User: The target is bacterial methylated-DNA--protein-cysteine methyltransferase.

Target sequence: MENFKYSYLQSPIGKLLLVRSRKGLKHIVFERNILRFFHETNSKQDCNELIEDNTALELIKQQLEEYFCEKRYRFKIQLDISVPPFYLKVMQEVLTIPYGKVRSYKEIADRINNPKAFRAVGSANANNTIPIIIPCHRVICHSGALGGYGGGLKIKKYLLKNEGVI

Starting minibinder: DFDFDYVRSDKRPYEHFLRDFYRDARAAGDRRVMDRLSDLRRRLHNSDDPRERERLFQEGLRLDNEFQDDEARRRQ

Modelled complex:
């Protein structure tokens, strides 16, 4: 069983928990969810051990810092994504949304060749384990309304404003 | 760039989808869809087989198509 490494990053949207495996970045956890994340992770019988290691996440932290300072528009980070197949298809399409652009839930559903599945797309987007890097904040309603966000609408608005969308 | 652990994927995202779907069906008063969702949620909750979980999710997607058709009829 692999030991995962974690570290914290202070950011304009609060403290972030970063978790990686040997394969890559596995979780970004918003501050309000950090205690729940550790509780759920420590409760699972097949859970990997989490070890704090500030150097293991340093390159990822640097890229996130550059993003928040508007010096970075693309990430070069290996990801370790463990989600069901439908959700993986959604996240792959979300990854194609450029900095400063948005797509609707309906447009994502069309792109995965499941045009009526916009509720399921919304659910996949809301359960994004690596937000910011997988830019679920860039997915909005066709009407232009923001929709939901796993970190709350305040954070979604901040990220969109940071990118010049709103 | 992705590494997918299909065997260990968490069923909670699919449970969240069905829970939110049930809430919408309840708000619409769609009894038929609510009853079928209750069955799907129970079966998903009790499943330890990731392939069965995927089949149950696909059934949920098909049911969502039916719900959308019901919604269209209600708006006429």
């Amino acid at each position: 069983m692999e030991n995962f490494k974690y570290s914290y990053l202070q950011s304009p949207i609060g403290k972030l928990l970063l978790v990686r495996s040997r394969k890559g970045l596995k979780h970004i956890v918003f501050e309000r969810n950090i205690l729940r994340f550790f509780h759920e992770t420590n409760s699972k019988q097949d859970c990997n051990e989490l070890i704090e290691d500030n150097t293991a996440l340093e390159l990822i932290k640097q890229q996130l810092e550059e993003y928040f300072c508007e010096k970075r528009y693309r990430f070069k980070i290996q990801l370790d994504i463990s989600v069901p197949p439908f959700y993986l298809k959604v996240m792959q399409e979300v990854l194609t949304i450029p900095y400063g652009k948005v797509r609707s839930y309906k447009e994502i559903a069309d792109r995965i060749n499941n045009p009526k599945a916009f509720r399921a797309v919304g659910s996949a987007n809301a359960n994004n384990t690596i937000p910011i890097i997988i830019p679920c904040h860039r997915v909005i309603c066709h009407s232009g309304a923001l929709g939901g966000y796993g970190g709350g609408l305040k954070i979604k608005k901040y990220l969109l404003k940071n990118e010049g969308v709103i | 760039d992705f590494d997918f652990d299909y065997v260990r994927s968490d069923k909670r995202p699919y449970e969240h989808f069905l829970r939110d779907f049930y809430r919408d069906a309840r708000a619409a008063g769609d009894r038929r869809v609510m009853d079928r969702l209750s069955d799907l949620r129970r079966r998903l909750h009790n499943s330890d087989d990731p392939r069965e979980r995927e089949r149950l999710f696909q059934e949920g997607l098909r049911l969502d198509n039916e719900f959308q058709d019901d919604e269209a009829r209600r708006r006429q």

Reply: Every structure and outcome here reflects a computed view of the interface, not a laboratory measurement.

User: What do F21T and F67D do to the binder?

Reply: Computed binding goes down sharply. Binder Phe21 rests against target Arg119 and Phe67 grazes it, whereas neither replacement holds a steady contact. The pose shifts, and binder Phe17 also loses that arginine. The rings may help enclose its long side chain.

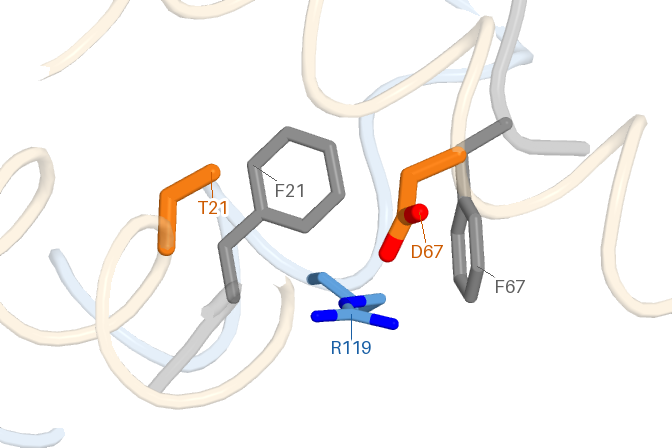
F21T and F67D near target Arg119, with old side chains gray, new ones orange and target residues blue. Each close-up shows one of several predicted models, with close polar atoms joined by dashes; the text goes by what most predictions agree on, which may be fewer bonds.

User: What about D24A with F67Q?

Reply: The modelled interaction gets much weaker. Binder Ala24 still touches target Arg119 but cannot form the aspartate's salt bridge. Gln67 gains a hydrogen bond to that arginine in a shifted pose, so a neutral partner may be a poor substitute for a charged one.

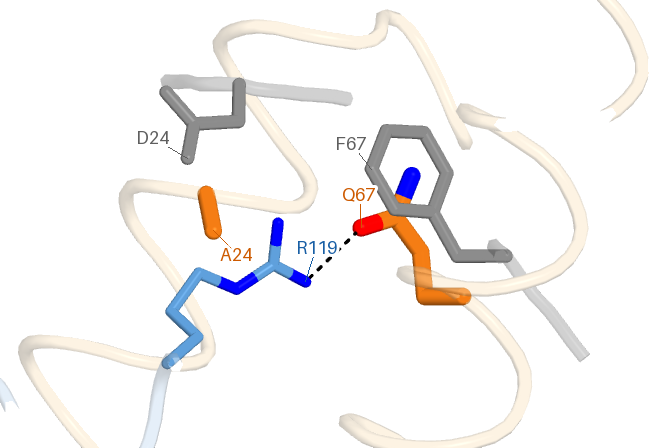
D24A and F67Q beside target Arg119.

User: And Y6H with E54D?

Reply: Computed binding is essentially unchanged, so the parent stays. Binder position 6 has no steady contact either way. The shorter Asp54 only brushes target Pro85, where the glutamate packs, while binder His16 gains contacts with target Ser123 and Asn127, perhaps compensating.

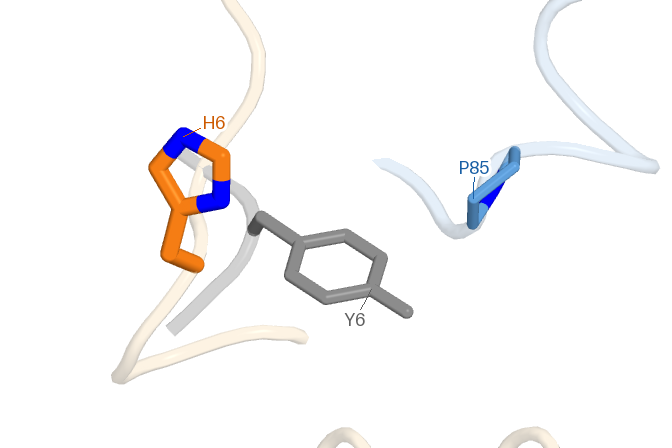
Y6H with target Pro85.

User: How do L61Y and Q68R fare?

Reply: They are predicted to impair binding severely. In the parent, Leu61 lies against target Phe86, while Gln68 touches target Lys116 and Phe118 and hydrogen-bonds to the lysine's backbone. The larger replacements might crowd this patch, but the variant cannot be placed reliably, so its contacts offer no explanation.

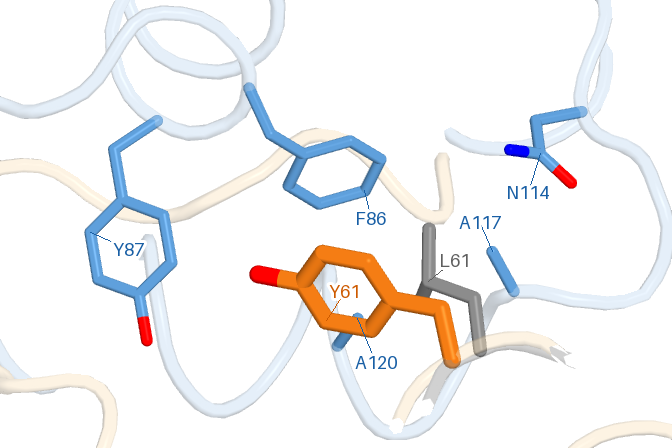
L61Y laid onto the parent's pose, near target Phe86, Tyr87 and Ala117.

User: What happens with L61A and N65Y?

Reply: This variant scores far below the parent. Binder Ala61 no longer reaches target Phe86, while Tyr65 keeps target Lys116 and adds Phe118. The pose moves, and the lysine loses its hydrogen bond with binder Gln68 and its salt bridge with Asp69. Either lost bulk at 61 or added bulk at 65 could be responsible.

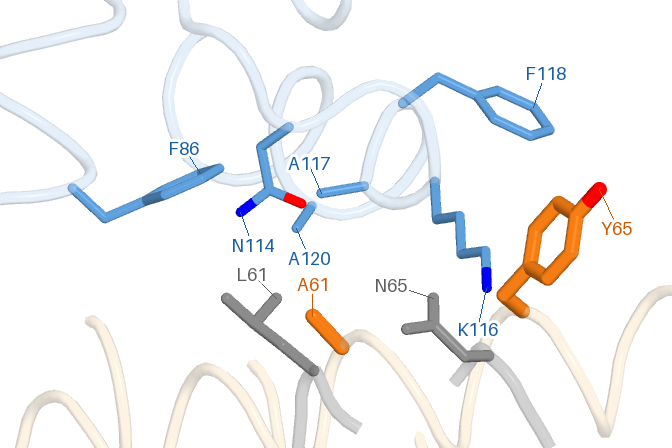
L61A and N65Y among target Phe86, Lys116 and Phe118.

User: And F2T with L61F?

Reply: Computed binding drops steeply. Binder position 2 trades a faint touch on target Leu88 for packing against Leu153. Binder Phe61 meets target Asn114 and Ala117 instead of Phe86, and binder Gln68 loses its hydrogen bond as the pose shifts. Leucine may fit position 61 best, though no variant changes it alone.

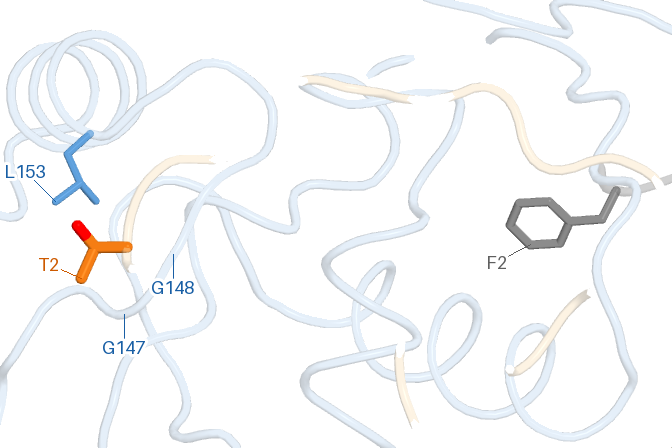
F2T near target Gly147, Gly148 and Leu153, with the parent laid onto the new pose.

User: What about Y14R and F17I?

Reply: The modelled interaction becomes far weaker. The parent's Tyr14 covers target Pro84 and Tyr87, and its Phe17 sits against target Arg119, Ala120 and Ser123. Putting charge on a largely nonpolar patch while removing both rings could be costly, but there is no dependable pose to confirm this.

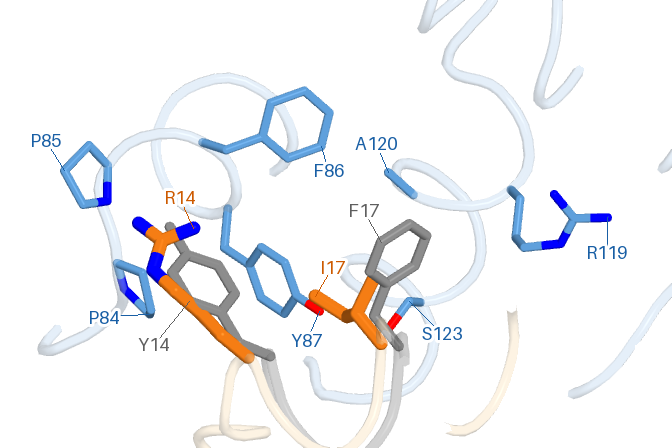
Y14R and F17I laid onto the parent's pose, near target Pro84, Tyr87, Arg119 and Ser123.

User: How about D1V with Y6V?

Reply: The variant scores level with the parent and is not kept. Binder Val1 just grazes target Ile77 and Gln78, where the aspartate has no lasting contact, and position 6 stays unengaged. Both seem peripheral in this pose.

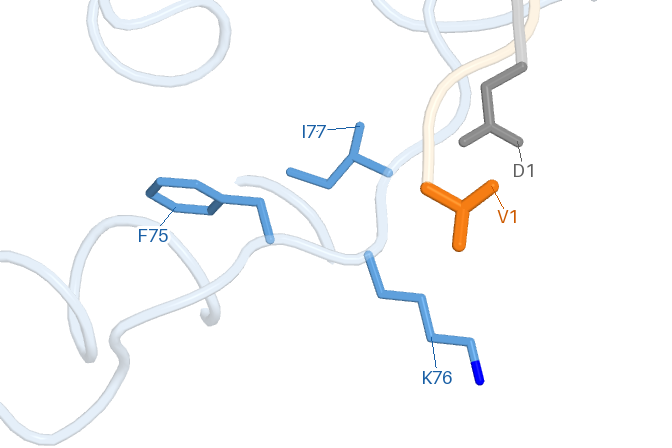
D1V near target Phe75, Lys76 and Ile77, with the parent laid onto the new pose.

User: What do F2M and S9A do?

Reply: Predicted binding holds steady, and the parent remains. Binder Met2 settles more fully on target Leu88 than phenylalanine does, and Ala9 meets target Val83 and Pro84, which the serine does not. Extra nonpolar contact brings no evident gain here.

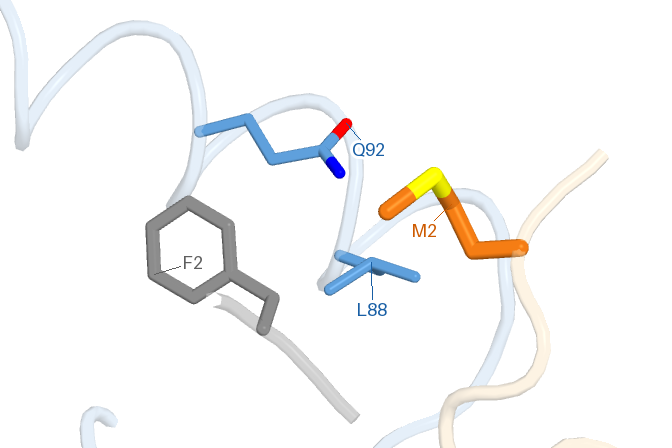
F2M near target Leu88 and Gln92, with the parent laid onto the new pose.

User: And Y14L with N65A?

Reply: Computed binding goes up, and this variant becomes the parent. Binder Leu14 retains target Pro84 and Tyr87, and Ala65 retains target Lys116, so smaller nonpolar side chains appear sufficient. The pose shifts, bringing binder Phe2 onto target Gly148, Tyr149 and Gly150. Neither edit can be credited alone.

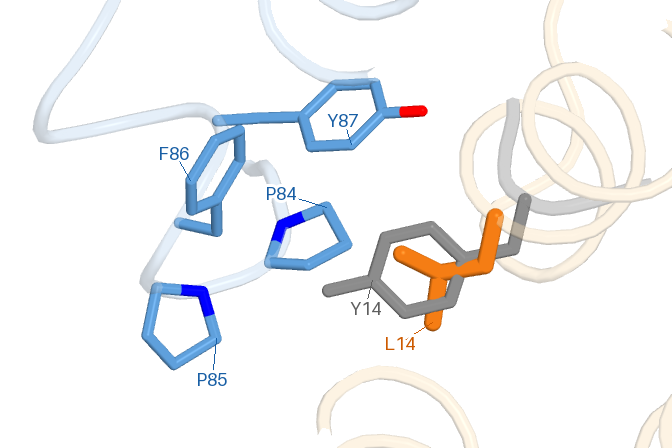
Y14L beside target Pro84 and Tyr87.

User: What happens with F17N and F67Q?

Reply: The pair is predicted to impair binding greatly. Binder Asn17 hydrogen-bonds to target Tyr87 and Ser123 but gives up the ring's packing against Arg119 and Ala120. Binder position 67 loses its light touch on that arginine, and Phe2 loses its new contacts as the pose moves. Polar bonds seem not to replace the aromatic surface.

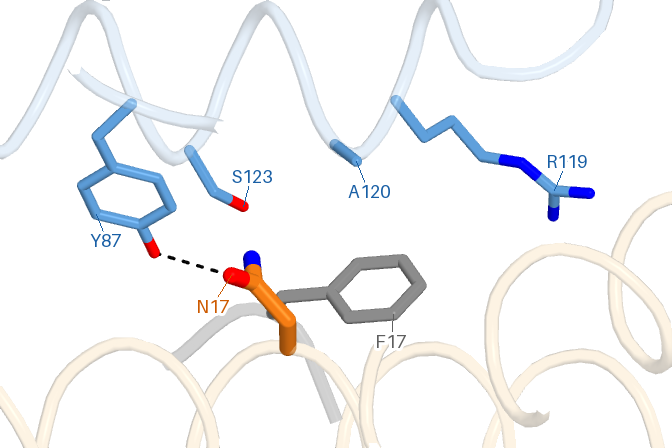
F17N among target Tyr87, Arg119, Ala120 and Ser123.

User: How do D10S and P13A fare?

Reply: The modelled interaction gets much stronger, and both edits are carried forward. Binder position 10 skims target Pro84 before and after. Ala13 keeps the proline's packing against target Tyr87 and Asn127 but loses its backbone hydrogen bonds, so local contacts do not explain the gain.

The pose changes, however: binder Phe2 leaves its patch, while Asp3 hydrogen-bonds to target Ser82, Phe4 meets target Lys44 and Asp5 forms a salt bridge with target Lys26. Removing a helical proline may let this end settle differently, although D10S could contribute.

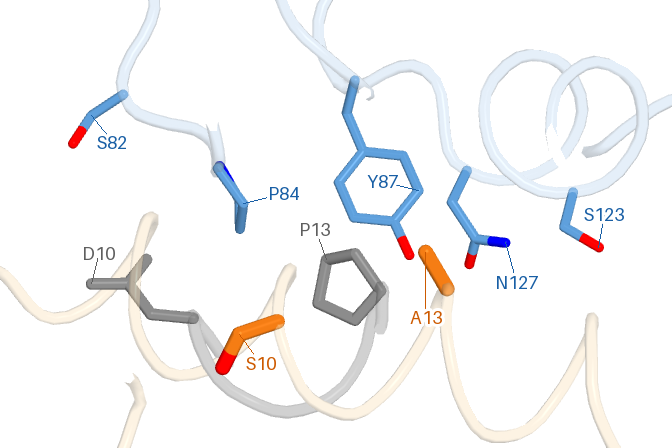
D10S and P13A near target Pro84, Tyr87 and Asn127.

User: What about R8Y with H16S?

Reply: This variant scores below the new parent. Binder Tyr8 touches target Glu40 without the arginine's salt bridge, though it also removes a like charge near target Arg36. Binder His16 hydrogen-bonds to target Ser123 and lies against Ala126, whereas serine makes only glancing contacts. Binder Asp20 also loses its salt bridge to target Arg119. Any of these losses could matter.

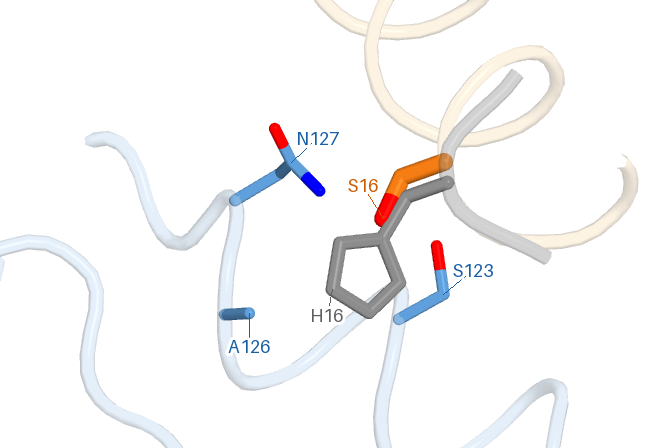
H16S beside target Ser123, Ala126 and Asn127.

User: And F4D with R8N?

Reply: Computed binding goes down. Binder Asp4 loses the ring's contact with target Lys44, and Asn8 cannot form a salt bridge with target Glu40. In the shifted pose, hydrogen bonds to target Ser82 and His27 disappear too, suggesting that the binder's N-terminal contacts depend on one another.

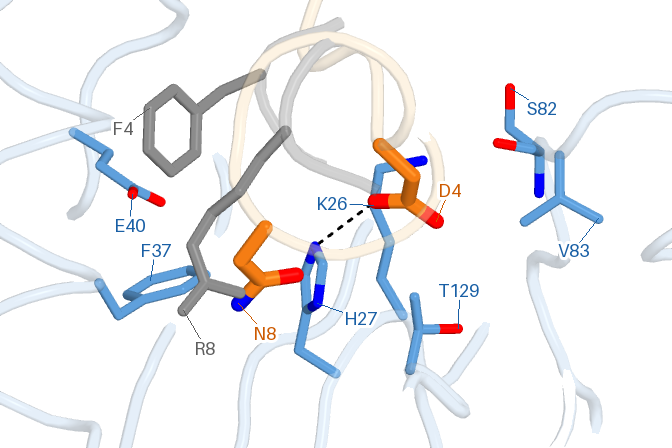
F4D and R8N near target His27, Glu40 and Ser82, with the parent laid onto the new pose.

User: What do D3E and S9A do?

Reply: They weaken the modelled interaction. Binder Glu3 keeps the hydrogen bond to target Ser82 and adds a salt bridge with Lys26, but approaches the target's negative Asp80. Binder Ala9 loses the serine's contact with target Val83. S9A is tolerated alongside F2M in the starting design, so the cost may come from charge repulsion or from Ser9's role in the newer pose.

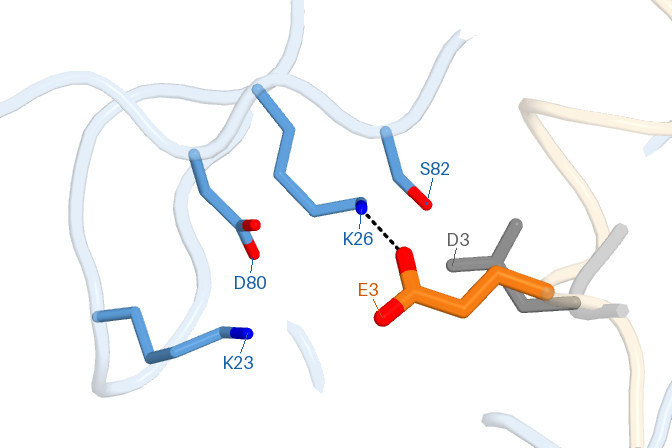
D3E near target Lys26, Asp80 and Ser82.

User: How about A65G with Q68S?

Reply: Computed binding falls a long way. Binder Gly65 hardly reaches target Lys116, where alanine packs. Ser68 loses the glutamine's hydrogen bond to that lysine's backbone and only brushes target Phe118, and binder Asp20 loses its salt bridge. Both replacements are probably too short, and glycine may also loosen the helix.

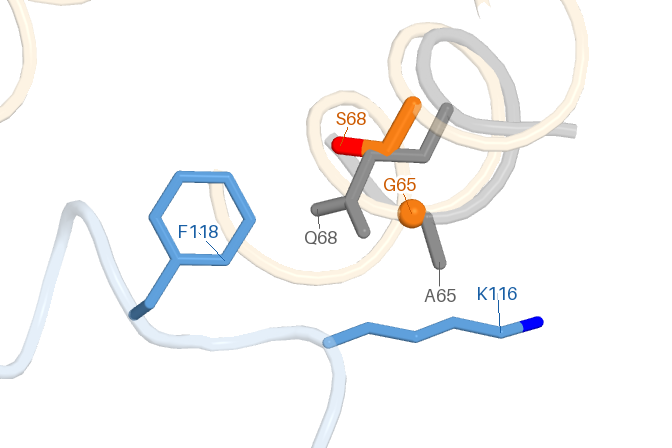
A65G and Q68S beside target Lys116 and Phe118.

User: Which design is best overall, and what does this target want?

Reply: The best carries D10S, P13A, Y14L and N65A, and its predicted binding is far stronger than the starting design's.

Final sequence: DFDFDYVRSSKRALEHFLRDFYRDARAAGDRRVMDRLSDLRRRLHNSDDPRERERLFQEGLRLDAEFQDDEARRRQ

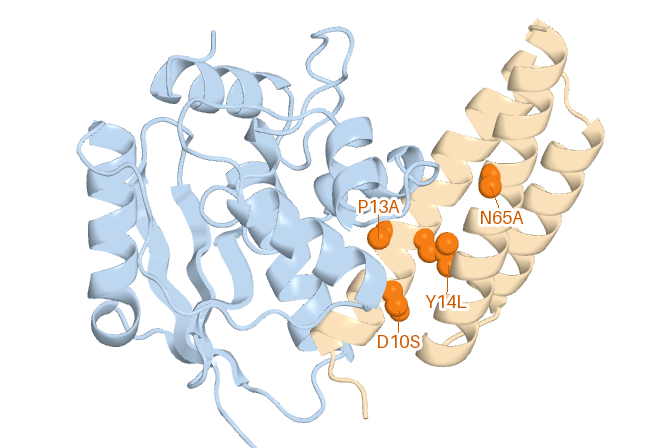
The final complex, with the target pale blue, the binder pale orange and side chains that differ from the start as orange spheres.

The predictions favor surrounding target Arg119 with aromatic and acidic side chains: binder Phe17 and Phe21, with Asp20, Asp24 and Asp64. Nearby, binder Phe57 covers target Phe86 and Tyr87, and binder His16 hydrogen-bonds to target Ser123. Target Lys116 suits a small alanine at binder position 65, a glutamine at 68 that reaches its backbone, and an acid at 69.

Toward the binder's N-terminus, they favor Ser10 with nonpolar Ala13 and Leu14, a short acid at 3 and a ring at 4. Charges are matched, with binder Asp5 facing target Lys26 and binder Arg8 and Arg12 facing target Glu40.

Because the edits come in pairs, individual preferences remain inferences. The predictions argue against stripping rings or acids from around target Arg119, including the lightly touching binder Phe67, replacing binder Leu61, or shortening the binder's polar side chains at 8, 16 and 68.